Minibinder substitutions against a DUF2288 domain-containing protein

The target is a DUF2288 domain-containing protein from Pseudomonadota.

Target sequence: MSEAQSPSPLYLKLLAETAQIGWSELERFFARGVLLKVARDLDLVSVAESVASDDTKQVAKWLAAGLLERVQAETATDFAARDPELWAVVVSPWVCVQERSGAPS

Starting binder sequence: QTTHEKYRDLFYEAFKANDVDQMERVKNDLEADAAKMEKALKASGIKDRDKQLEIDPLKLQARLRKNKIKEQRRLNQ

A model of the two together, with the target as the first chain:
Amino acid sequence: MSEAQSPSPLYLKLLAETAQIGWSELERFFARGVLLKVARDLDLVSVAESVASDDTKQVAKWLAAGLLERVQAETATDFAARDPELWAVVVSPWVCVQERSGAPS
Amino acid sequence: QTTHEKYRDLFYEAFKANDVDQMERVKNDLEADAAKMEKALKASGIKDRDKQLEIDPLKLQARLRKNKIKEQRRLNQ
Repeated sequence: MSEAQSPSPLYLKLLAETAQIGWSELERFFARGVLLKVARDLDLVSVAESVASDDTKQVAKWLAAGLLERVQAETATDFAARDPELWAVVVSPWVCVQERSGAPS
Repeated sequence: QTTHEKYRDLFYEAFKANDVDQMERVKNDLEADAAKMEKALKASGIKDRDKQLEIDPLKLQARLRKNKIKEQRRLNQ
């Protein structure tokens, strides 16, 4: 199945504001239960686009598969201890975050 | 159109134009709006959880845009 070659306007807008950020800036969103971890093999911006456009069927599939999940305390402790490379985008009231390695992915 | 949508659209137009100075101006305007909202909330003397939940994402968006601006300036060197 070929994905569209031209990203949607919303995708491009979200991409423009997706950036690297430290755990210290995200901790309060974890505390509020609105921080969503995106699996490394998903495109962070595509996930954010689906959340922003209320694509409830796609979001439910990712949640059921564990590819999208609310950040749990174990993950928060790990992020606080390691301070890994995190990338994030806000789709209010949610914040989507993805850990990236130093290698391209 | 919400405050989030307004600043997203303006920031994207500047990003698309590779106009990093305009990106920064839009980010500064967002910061100023969030600060004004927070100051008004504090002056009310009542902790309004719903209002703060609206403000905190705007402040995070400004932070992310600041980091994007830094990245874009580096790439433009």

Every structure and every effect on binding described here is a computer prediction, not a measurement.

1. Q: Binder Leu64, in helix 3, rests against target Ala19, Ile21, Ala88 and Val89, while binder Asn67 hydrogen-bonds to the target's Gln20 backbone. What does Leu64Trp + Asn67Thr do? A: Predicted binding is greatly reduced. Trp64 trades target Val89 for Val90, and Thr67 finds no stable partner. An oversized ring, the lost hydrogen bond or both could be responsible.

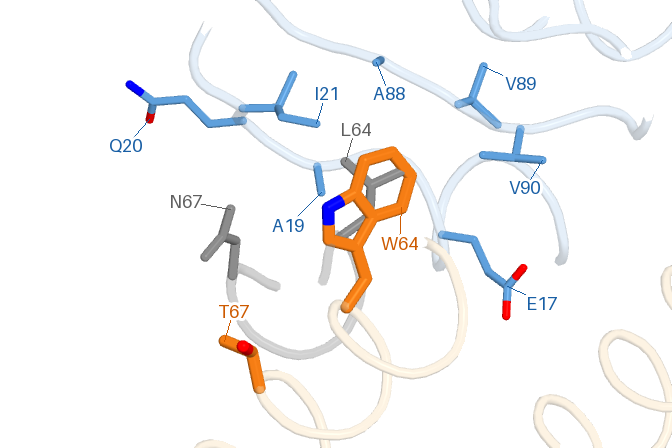
Leu64Trp + Asn67Thr near target Ala19, Gln20, Ile21 and Val89, with old side chains gray, new ones orange and target residues blue. Here and below, any dashes link polar atoms that lie close in one sampled model; the text follows the consensus of the predictions, so the two can differ.

2. Q: Binder Leu53, also in helix 3, leans on target Arg32, and Leu64 occupies its nonpolar patch. How does Leu53Phe + Leu64His fare? A: Predicted binding is sharply reduced. The binder cannot be placed reliably, so its contacts offer no explanation, though polar histidine may suit that patch poorly.

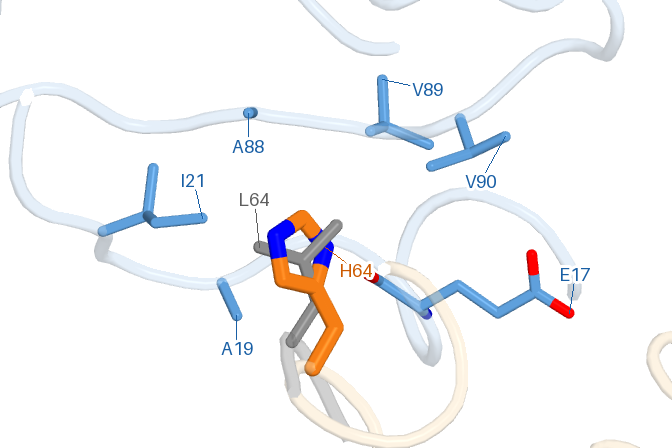
Leu64His with target Ala19, Ile21, Ala88 and Val89.

3. Q: In helix 1, binder Arg8 touches target Lys13 and Leu14, forms a salt bridge with Glu17 and hydrogen-bonds to the Val90 backbone. Binder Gln61 also meets that valine. What follows from Arg8Tyr + Gln61Glu? A: Predicted binding is essentially unchanged, and the parent sequence stays. Tyr8 lies against target Lys13 and Glu17, and Glu61 still reaches Val90. The arginine's polar bonds appear dispensable.

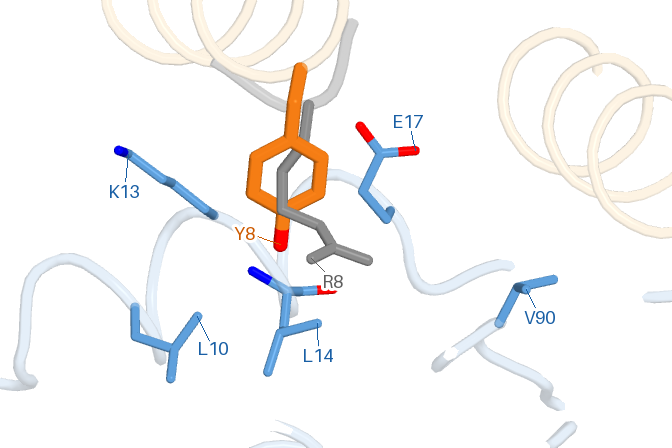
Arg8Tyr with target Lys13, Leu14, Glu17 and Val90.

4. Q: Binder Phe15 touches target Ala16, and binder Pro57, in helix 3, touches target Phe29. What about Phe15Val + Pro57Lys? A: Predicted binding is improved, and this becomes the parent sequence. Val15 keeps its contact. Lys57 spans target Phe29 and Val90 and hydrogen-bonds to Ser92 and the Pro93 backbone, while binder Arg49 and Asp50 engage target Arg32. Lysine's longer reach is a plausible cause, although the substitutions are not separated.

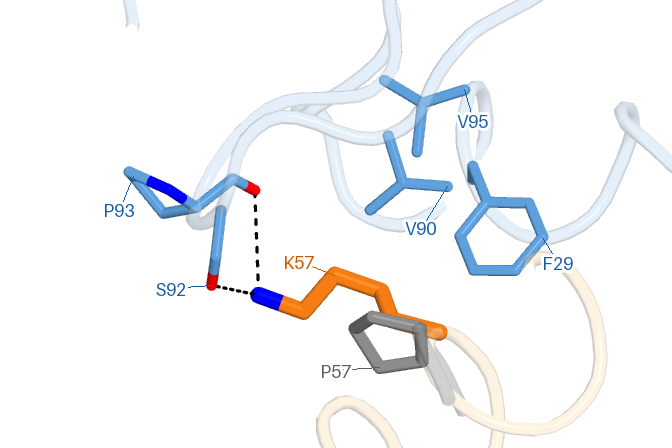
Pro57Lys with target Phe29, Val90, Ser92 and Pro93.

5. Q: Binder Phe11 grazes target Ala16 and Glu17. Binder Arg49 lies against the similarly charged target Arg32 and hydrogen-bonds to it through its own backbone. What comes of Phe11Ile + Arg49Trp? A: Predicted binding is reduced. Trp49 keeps only the backbone bond, Ile11 has no lasting contact, and binder Asp50 loses its salt bridge. These small losses may outweigh any relief from charge repulsion.

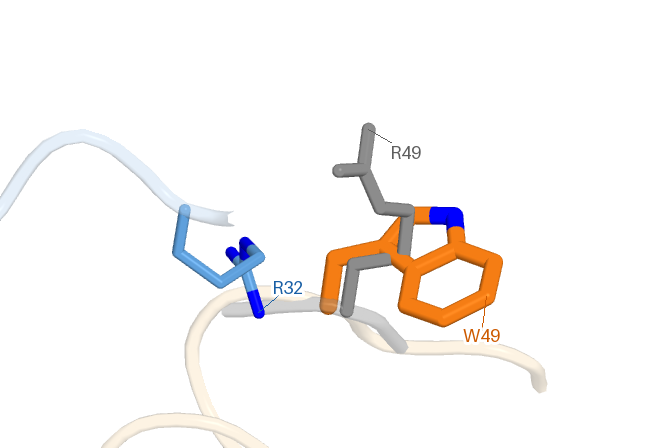
Arg49Trp beside target Arg32.

6. Q: Binder Arg8 meets target Lys13, Glu17 and Val90, and binder Leu53 now covers target Phe29, Arg32 and Val34. How does Arg8Lys + Leu53Gln compare? A: The pair reduces predicted binding. Lys8 retains only the salt bridge to target Glu17. Gln53 hydrogen-bonds to target Arg32 but leaves Phe29 and Val34. Thinner packing at both sites may contribute.

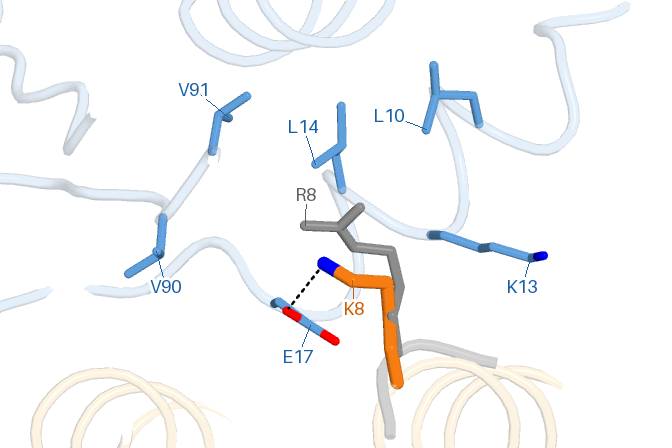
Arg8Lys with target Lys13, Glu17 and Val90.

7. Q: Binder Leu53 covers those same residues, and binder Lys68 touches target Ala16 and hydrogen-bonds to the Leu15 backbone. What happens with Leu53Lys + Lys68Arg? A: Predicted binding holds about level, so neither is kept. Arg68 bonds to the target's Ala16 backbone instead, and Lys53 touches only target Arg32. New salt bridges from binder Asp56 to target Arg28 and Arg32 may offset the lost packing.

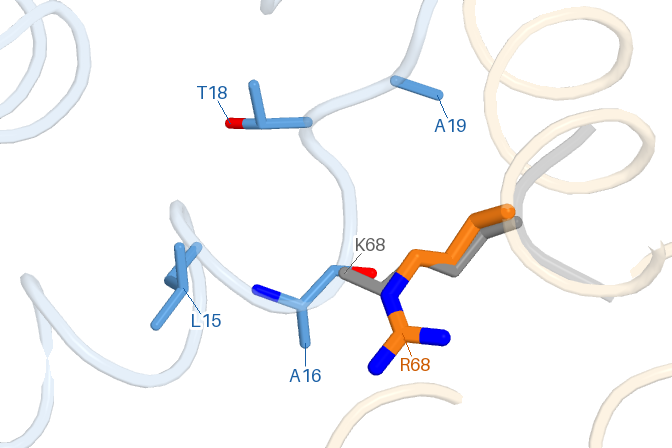
Lys68Arg with target Leu15 and Ala16.

8. Q: Binder Arg49 adjoins target Arg32, and binder Leu64 sits among target Ala19, Ile21, Ala88 and Val89. What is the effect of Arg49Asn + Leu64Glu? A: Predicted binding is much reduced. Asn49 preserves the backbone bond, but Glu64 loses target Ala88 and Val89. Putting a charge against this nonpolar surface is probably costly.

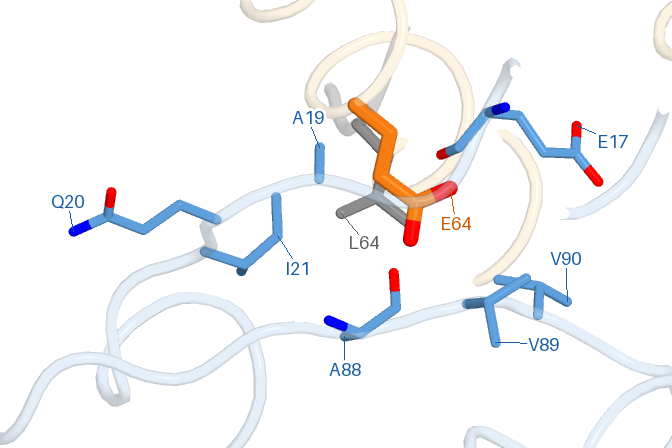
Leu64Glu with target Ala19, Ile21, Ala88 and Val89.

9. Q: With the same two binder residues and their contacts in place, what does Arg49Tyr + Leu64Val give? A: Again, predicted binding is greatly reduced. Tyr49 keeps the backbone bond. Val64 touches target Glu17, Thr18, Ala19 and Ile21 but misses the strand bearing Ala88 and Val89. Every replacement of Leu64 that can be placed loses Val89, suggesting that leucine's shape matters along with its hydrophobicity.

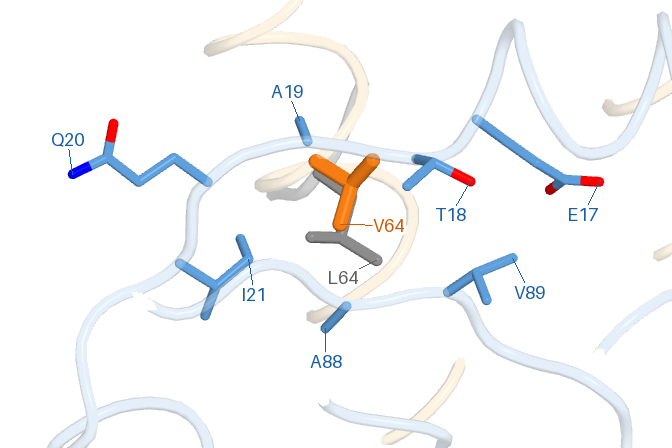
Leu64Val with target Thr18, Ala19, Ile21, Ala88 and Val89.

10. Q: Binder Asp50 forms a salt bridge with target Arg32, and binder Leu53 touches target Phe29, Arg32 and Val34. Where does Asp50Leu + Leu53Lys lead? A: It leads to reduced predicted binding. Leu50 makes no consistent contact, and Lys53 meets only target Arg32. Round 7 tolerates Lys53, so suspicion falls on Asp50Leu, but that round also loses the salt bridge, leaving the cause unclear.

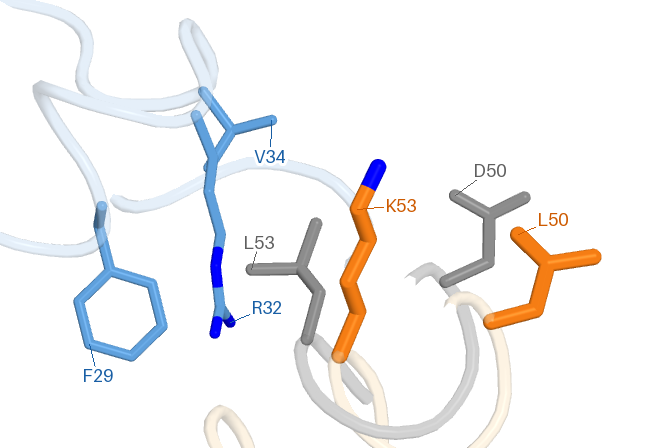
Asp50Leu + Leu53Lys with target Phe29, Arg32 and Val34.

11. Q: Binder Arg8 engages target Lys13, Glu17 and Val90, and binder Arg49 borders target Arg32. What does Arg8Tyr + Arg49Met do? A: Predicted binding is effectively unchanged, and the parent sequence stands. Tyr8 lies along target Lys13, Leu14 and Glu17 and bonds to the Val90 backbone. Met49 retains the bond to target Arg32, which needs no particular side chain. Neither positive charge seems essential.

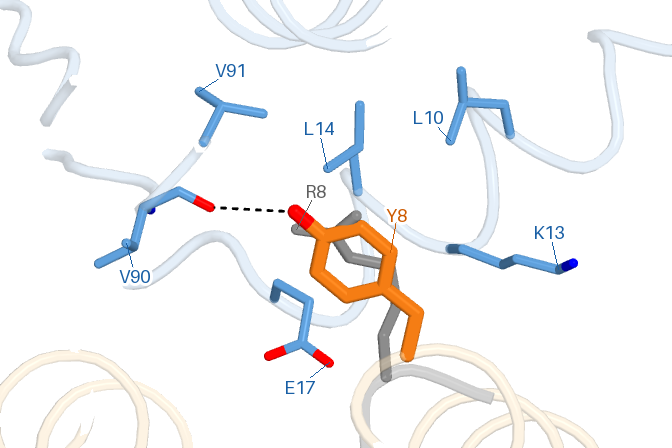
Arg8Tyr with target Lys13, Leu14, Glu17 and Val90.

12. Q: Binder Leu60 nestles among target Ile21, Leu26, Phe29, Val90 and Val95. Binder Arg63 touches target Ile21 and pairs with Glu25. How does Leu60Phe + Arg63Asn fare? A: Predicted binding is reduced. Phe60 additionally reaches target Glu25 and Ala88, while Asn63 offers only a hydrogen bond to that glutamate. The ring may crowd the site, or the salt bridge may be missed.

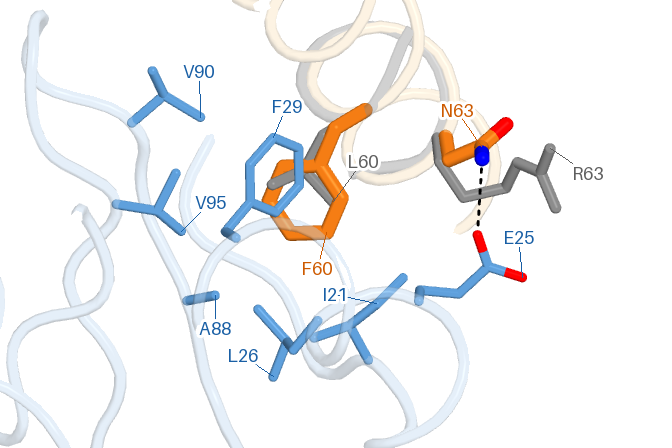
Leu60Phe + Arg63Asn with target Ile21, Glu25, Leu26 and Phe29.

13. Q: Binder Phe11 brushes target Ala16 and Glu17, and binder Leu60 sits in its hydrophobic cluster. What about Phe11Pro + Leu60Phe? A: This also reduces predicted binding. Phe60 makes the same wider contacts, Pro11 has no steady partner, and binder Arg8 leaves target Lys13 and Glu17. Proline may distort helix 1, though Phe60 is common to this loss and the preceding one.

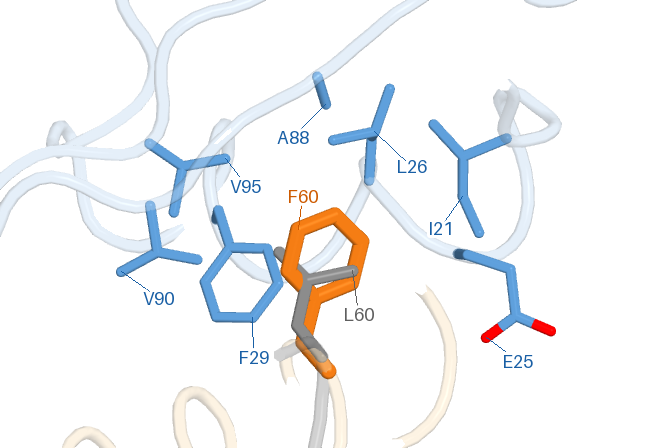
Leu60Phe with target Ile21, Leu26, Phe29, Val90 and Val95.

14. Q: Binder Arg8 contacts target Lys13, Glu17 and Val90, and binder Arg49 contacts target Arg32. What results from Arg8Ser + Arg49Lys? A: Predicted binding stays about the same, and neither is adopted. Ser8 hydrogen-bonds to target Glu17, and Lys49 keeps the backbone bond. If even serine serves at position 8, lost packing there is an unlikely explanation for round 6.

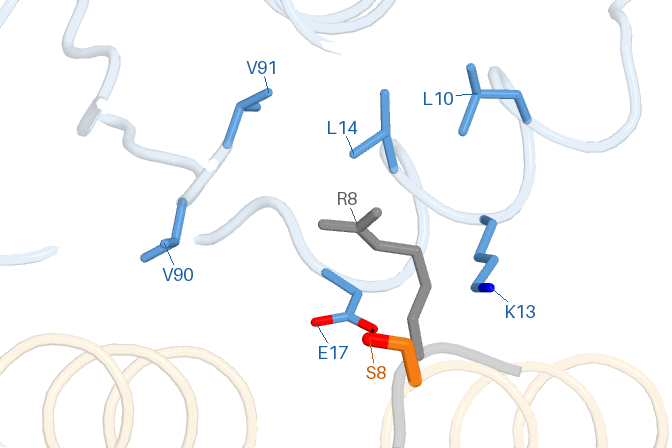
Arg8Ser with target Lys13, Glu17 and Val90.

15. Q: Binder Leu60 faces the cluster around target Phe29, and binder Gln61 touches target Val90. What does Leu60Asp + Gln61Phe bring? A: Predicted binding is severely reduced, and no trustworthy arrangement of the complex emerges. Burying aspartate among hydrophobic residues is a likely penalty, but Phe61 cannot be excluded.

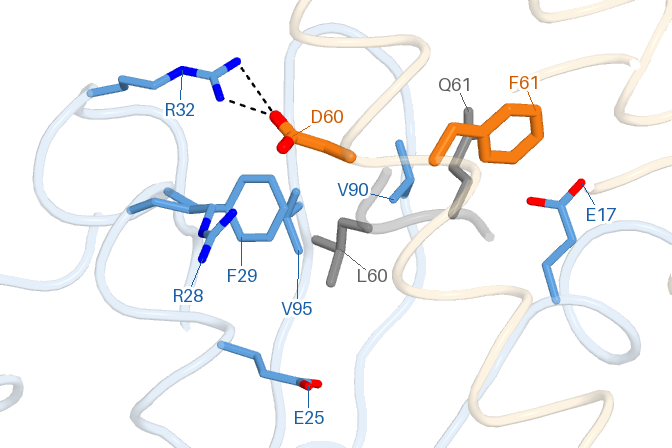
Leu60Asp + Gln61Phe with target Glu17, Phe29, Val90 and Val95.

16. Q: Binder Asp9 forms a salt bridge with target Lys13, and binder Leu60 fills the same cluster. How does Asp9Ser + Leu60Val compare? A: Predicted binding is roughly unchanged, so the parent sequence remains. Ser9 hydrogen-bonds to target Lys13, and Val60 touches only target Phe29. Position 60 seems to tolerate a smaller nonpolar residue better than a larger or charged one.

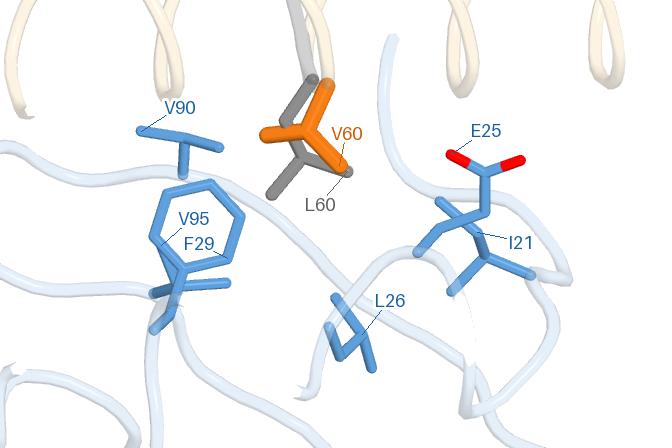
Leu60Val with target Ile21, Leu26, Phe29, Val90 and Val95.

17. Q: Binder Lys57 touches target Phe29 and Val90 and hydrogen-bonds to Ser92 and Pro93. Binder Arg65 forms a salt bridge with target Glu17. What happens with Lys57Leu + Arg65Met? A: Predicted binding is improved, and both enter the parent sequence. Leu57 fits against all of lysine's partners, while Met65 only skims target Glu17. Binder His4 gains hydrogen bonds to the target's Val90 and Ser92 backbones. Nonpolar packing may suit this largely hydrophobic spot, though neither substitution is tested alone.

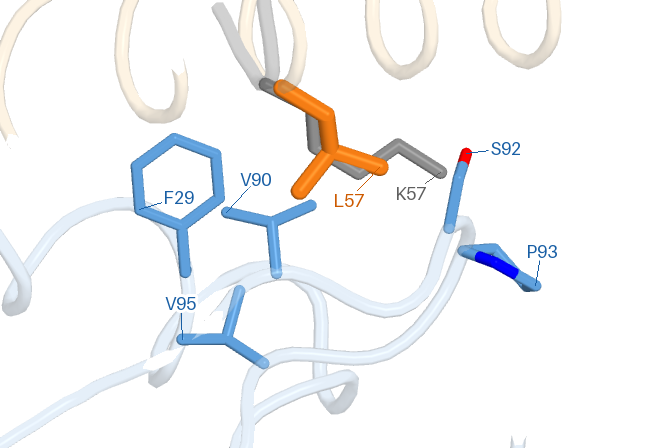
Lys57Leu with target Phe29, Val90, Ser92 and Pro93.

18. Q: Binder His4 touches and hydrogen-bonds to target Val90 and Ser92, and binder Val15 touches target Ala16. What follows from His4Tyr + Val15Phe? A: Predicted binding is about unchanged, and neither is carried forward. Tyr4 keeps the packing and the bond to target Val90, and Phe15 still meets target Ala16. Restoring phenylalanine without evident cost hints that position 57 drives the gain in round 4.

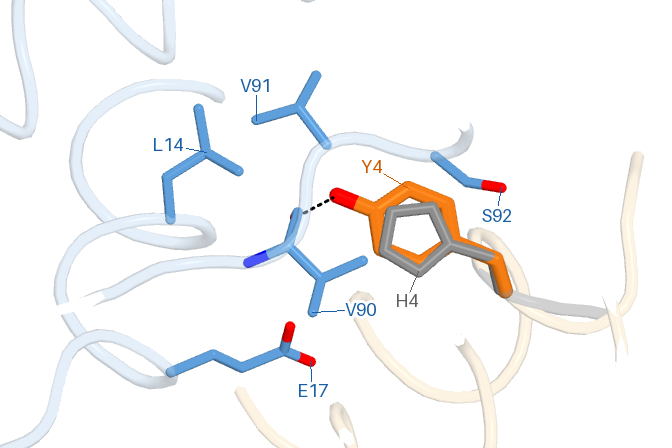
His4Tyr with target Val90 and Ser92.

19. Q: Binder Arg63 pairs with target Glu25, and binder Met65 lightly touches target Glu17. What does Arg63Lys + Met65Leu do? A: It leaves predicted binding essentially unchanged, and the parent sequence is retained. Lys63 keeps the salt bridge and touches target Ile21, while Leu65 rests on target Glu17. Both substitutions conserve the chemistry, which probably explains the result.

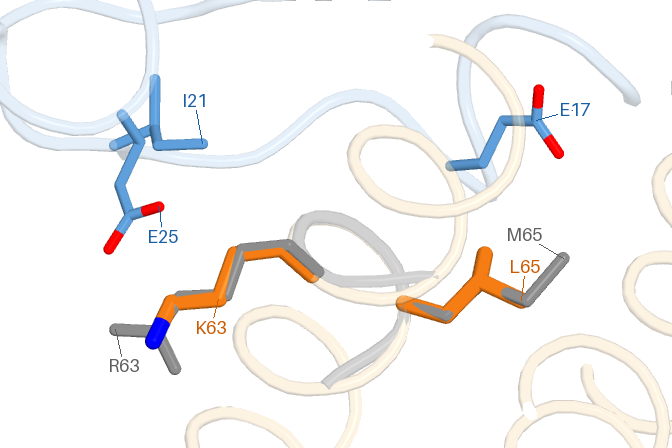
Arg63Lys + Met65Leu with target Glu17, Ile21 and Glu25.

The best design comes from round 17 and differs from the start by Phe15Val + Pro57Leu + Arg65Met. Its predicted binding is greatly improved, and its interface is modelled with confidence.

Final binder sequence: QTTHEKYRDLFYEAVKANDVDQMERVKNDLEADAAKMEKALKASGIKDRDKQLEIDLLKLQARLMKNKIKEQRRLNQ

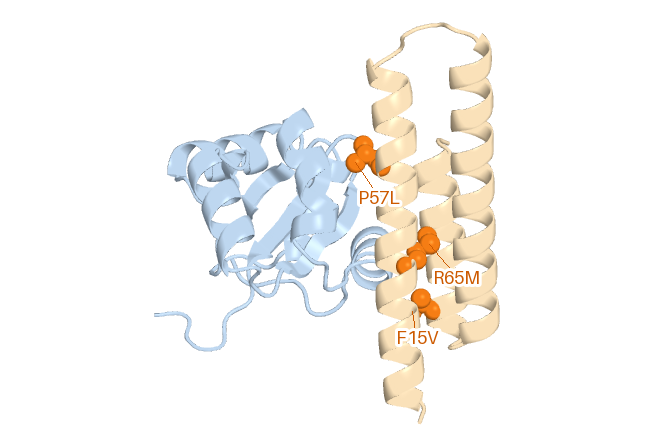
The final complex, with the target pale blue, the binder pale orange and side chains that differ from the start as orange spheres.

What does this target want from a binder? The predictions favor an aliphatic face on helix 3: Leu64 against target Ala19, Ile21, Ala88 and Val89, Leu57 against target Phe29, Val90, Ser92 and Pro93, and leucine or valine at position 60 beside target Phe29. Around this core they favor arginine or lysine at 63 for target Glu25, and retain Leu53 near target Arg32 and Asn67 at the target's Gln20 backbone. In helix 1, histidine or tyrosine at 4 suits target Val90 and Ser92. Binder positions 8, 15 and 49 accept some variety, and 65 needs no charge.

The predictions argue most strongly against replacing Leu64. They also disfavor phenylalanine or aspartate at 60, and isoleucine or proline in place of Phe11. All substitutions come in pairs, so these individual preferences remain inferences.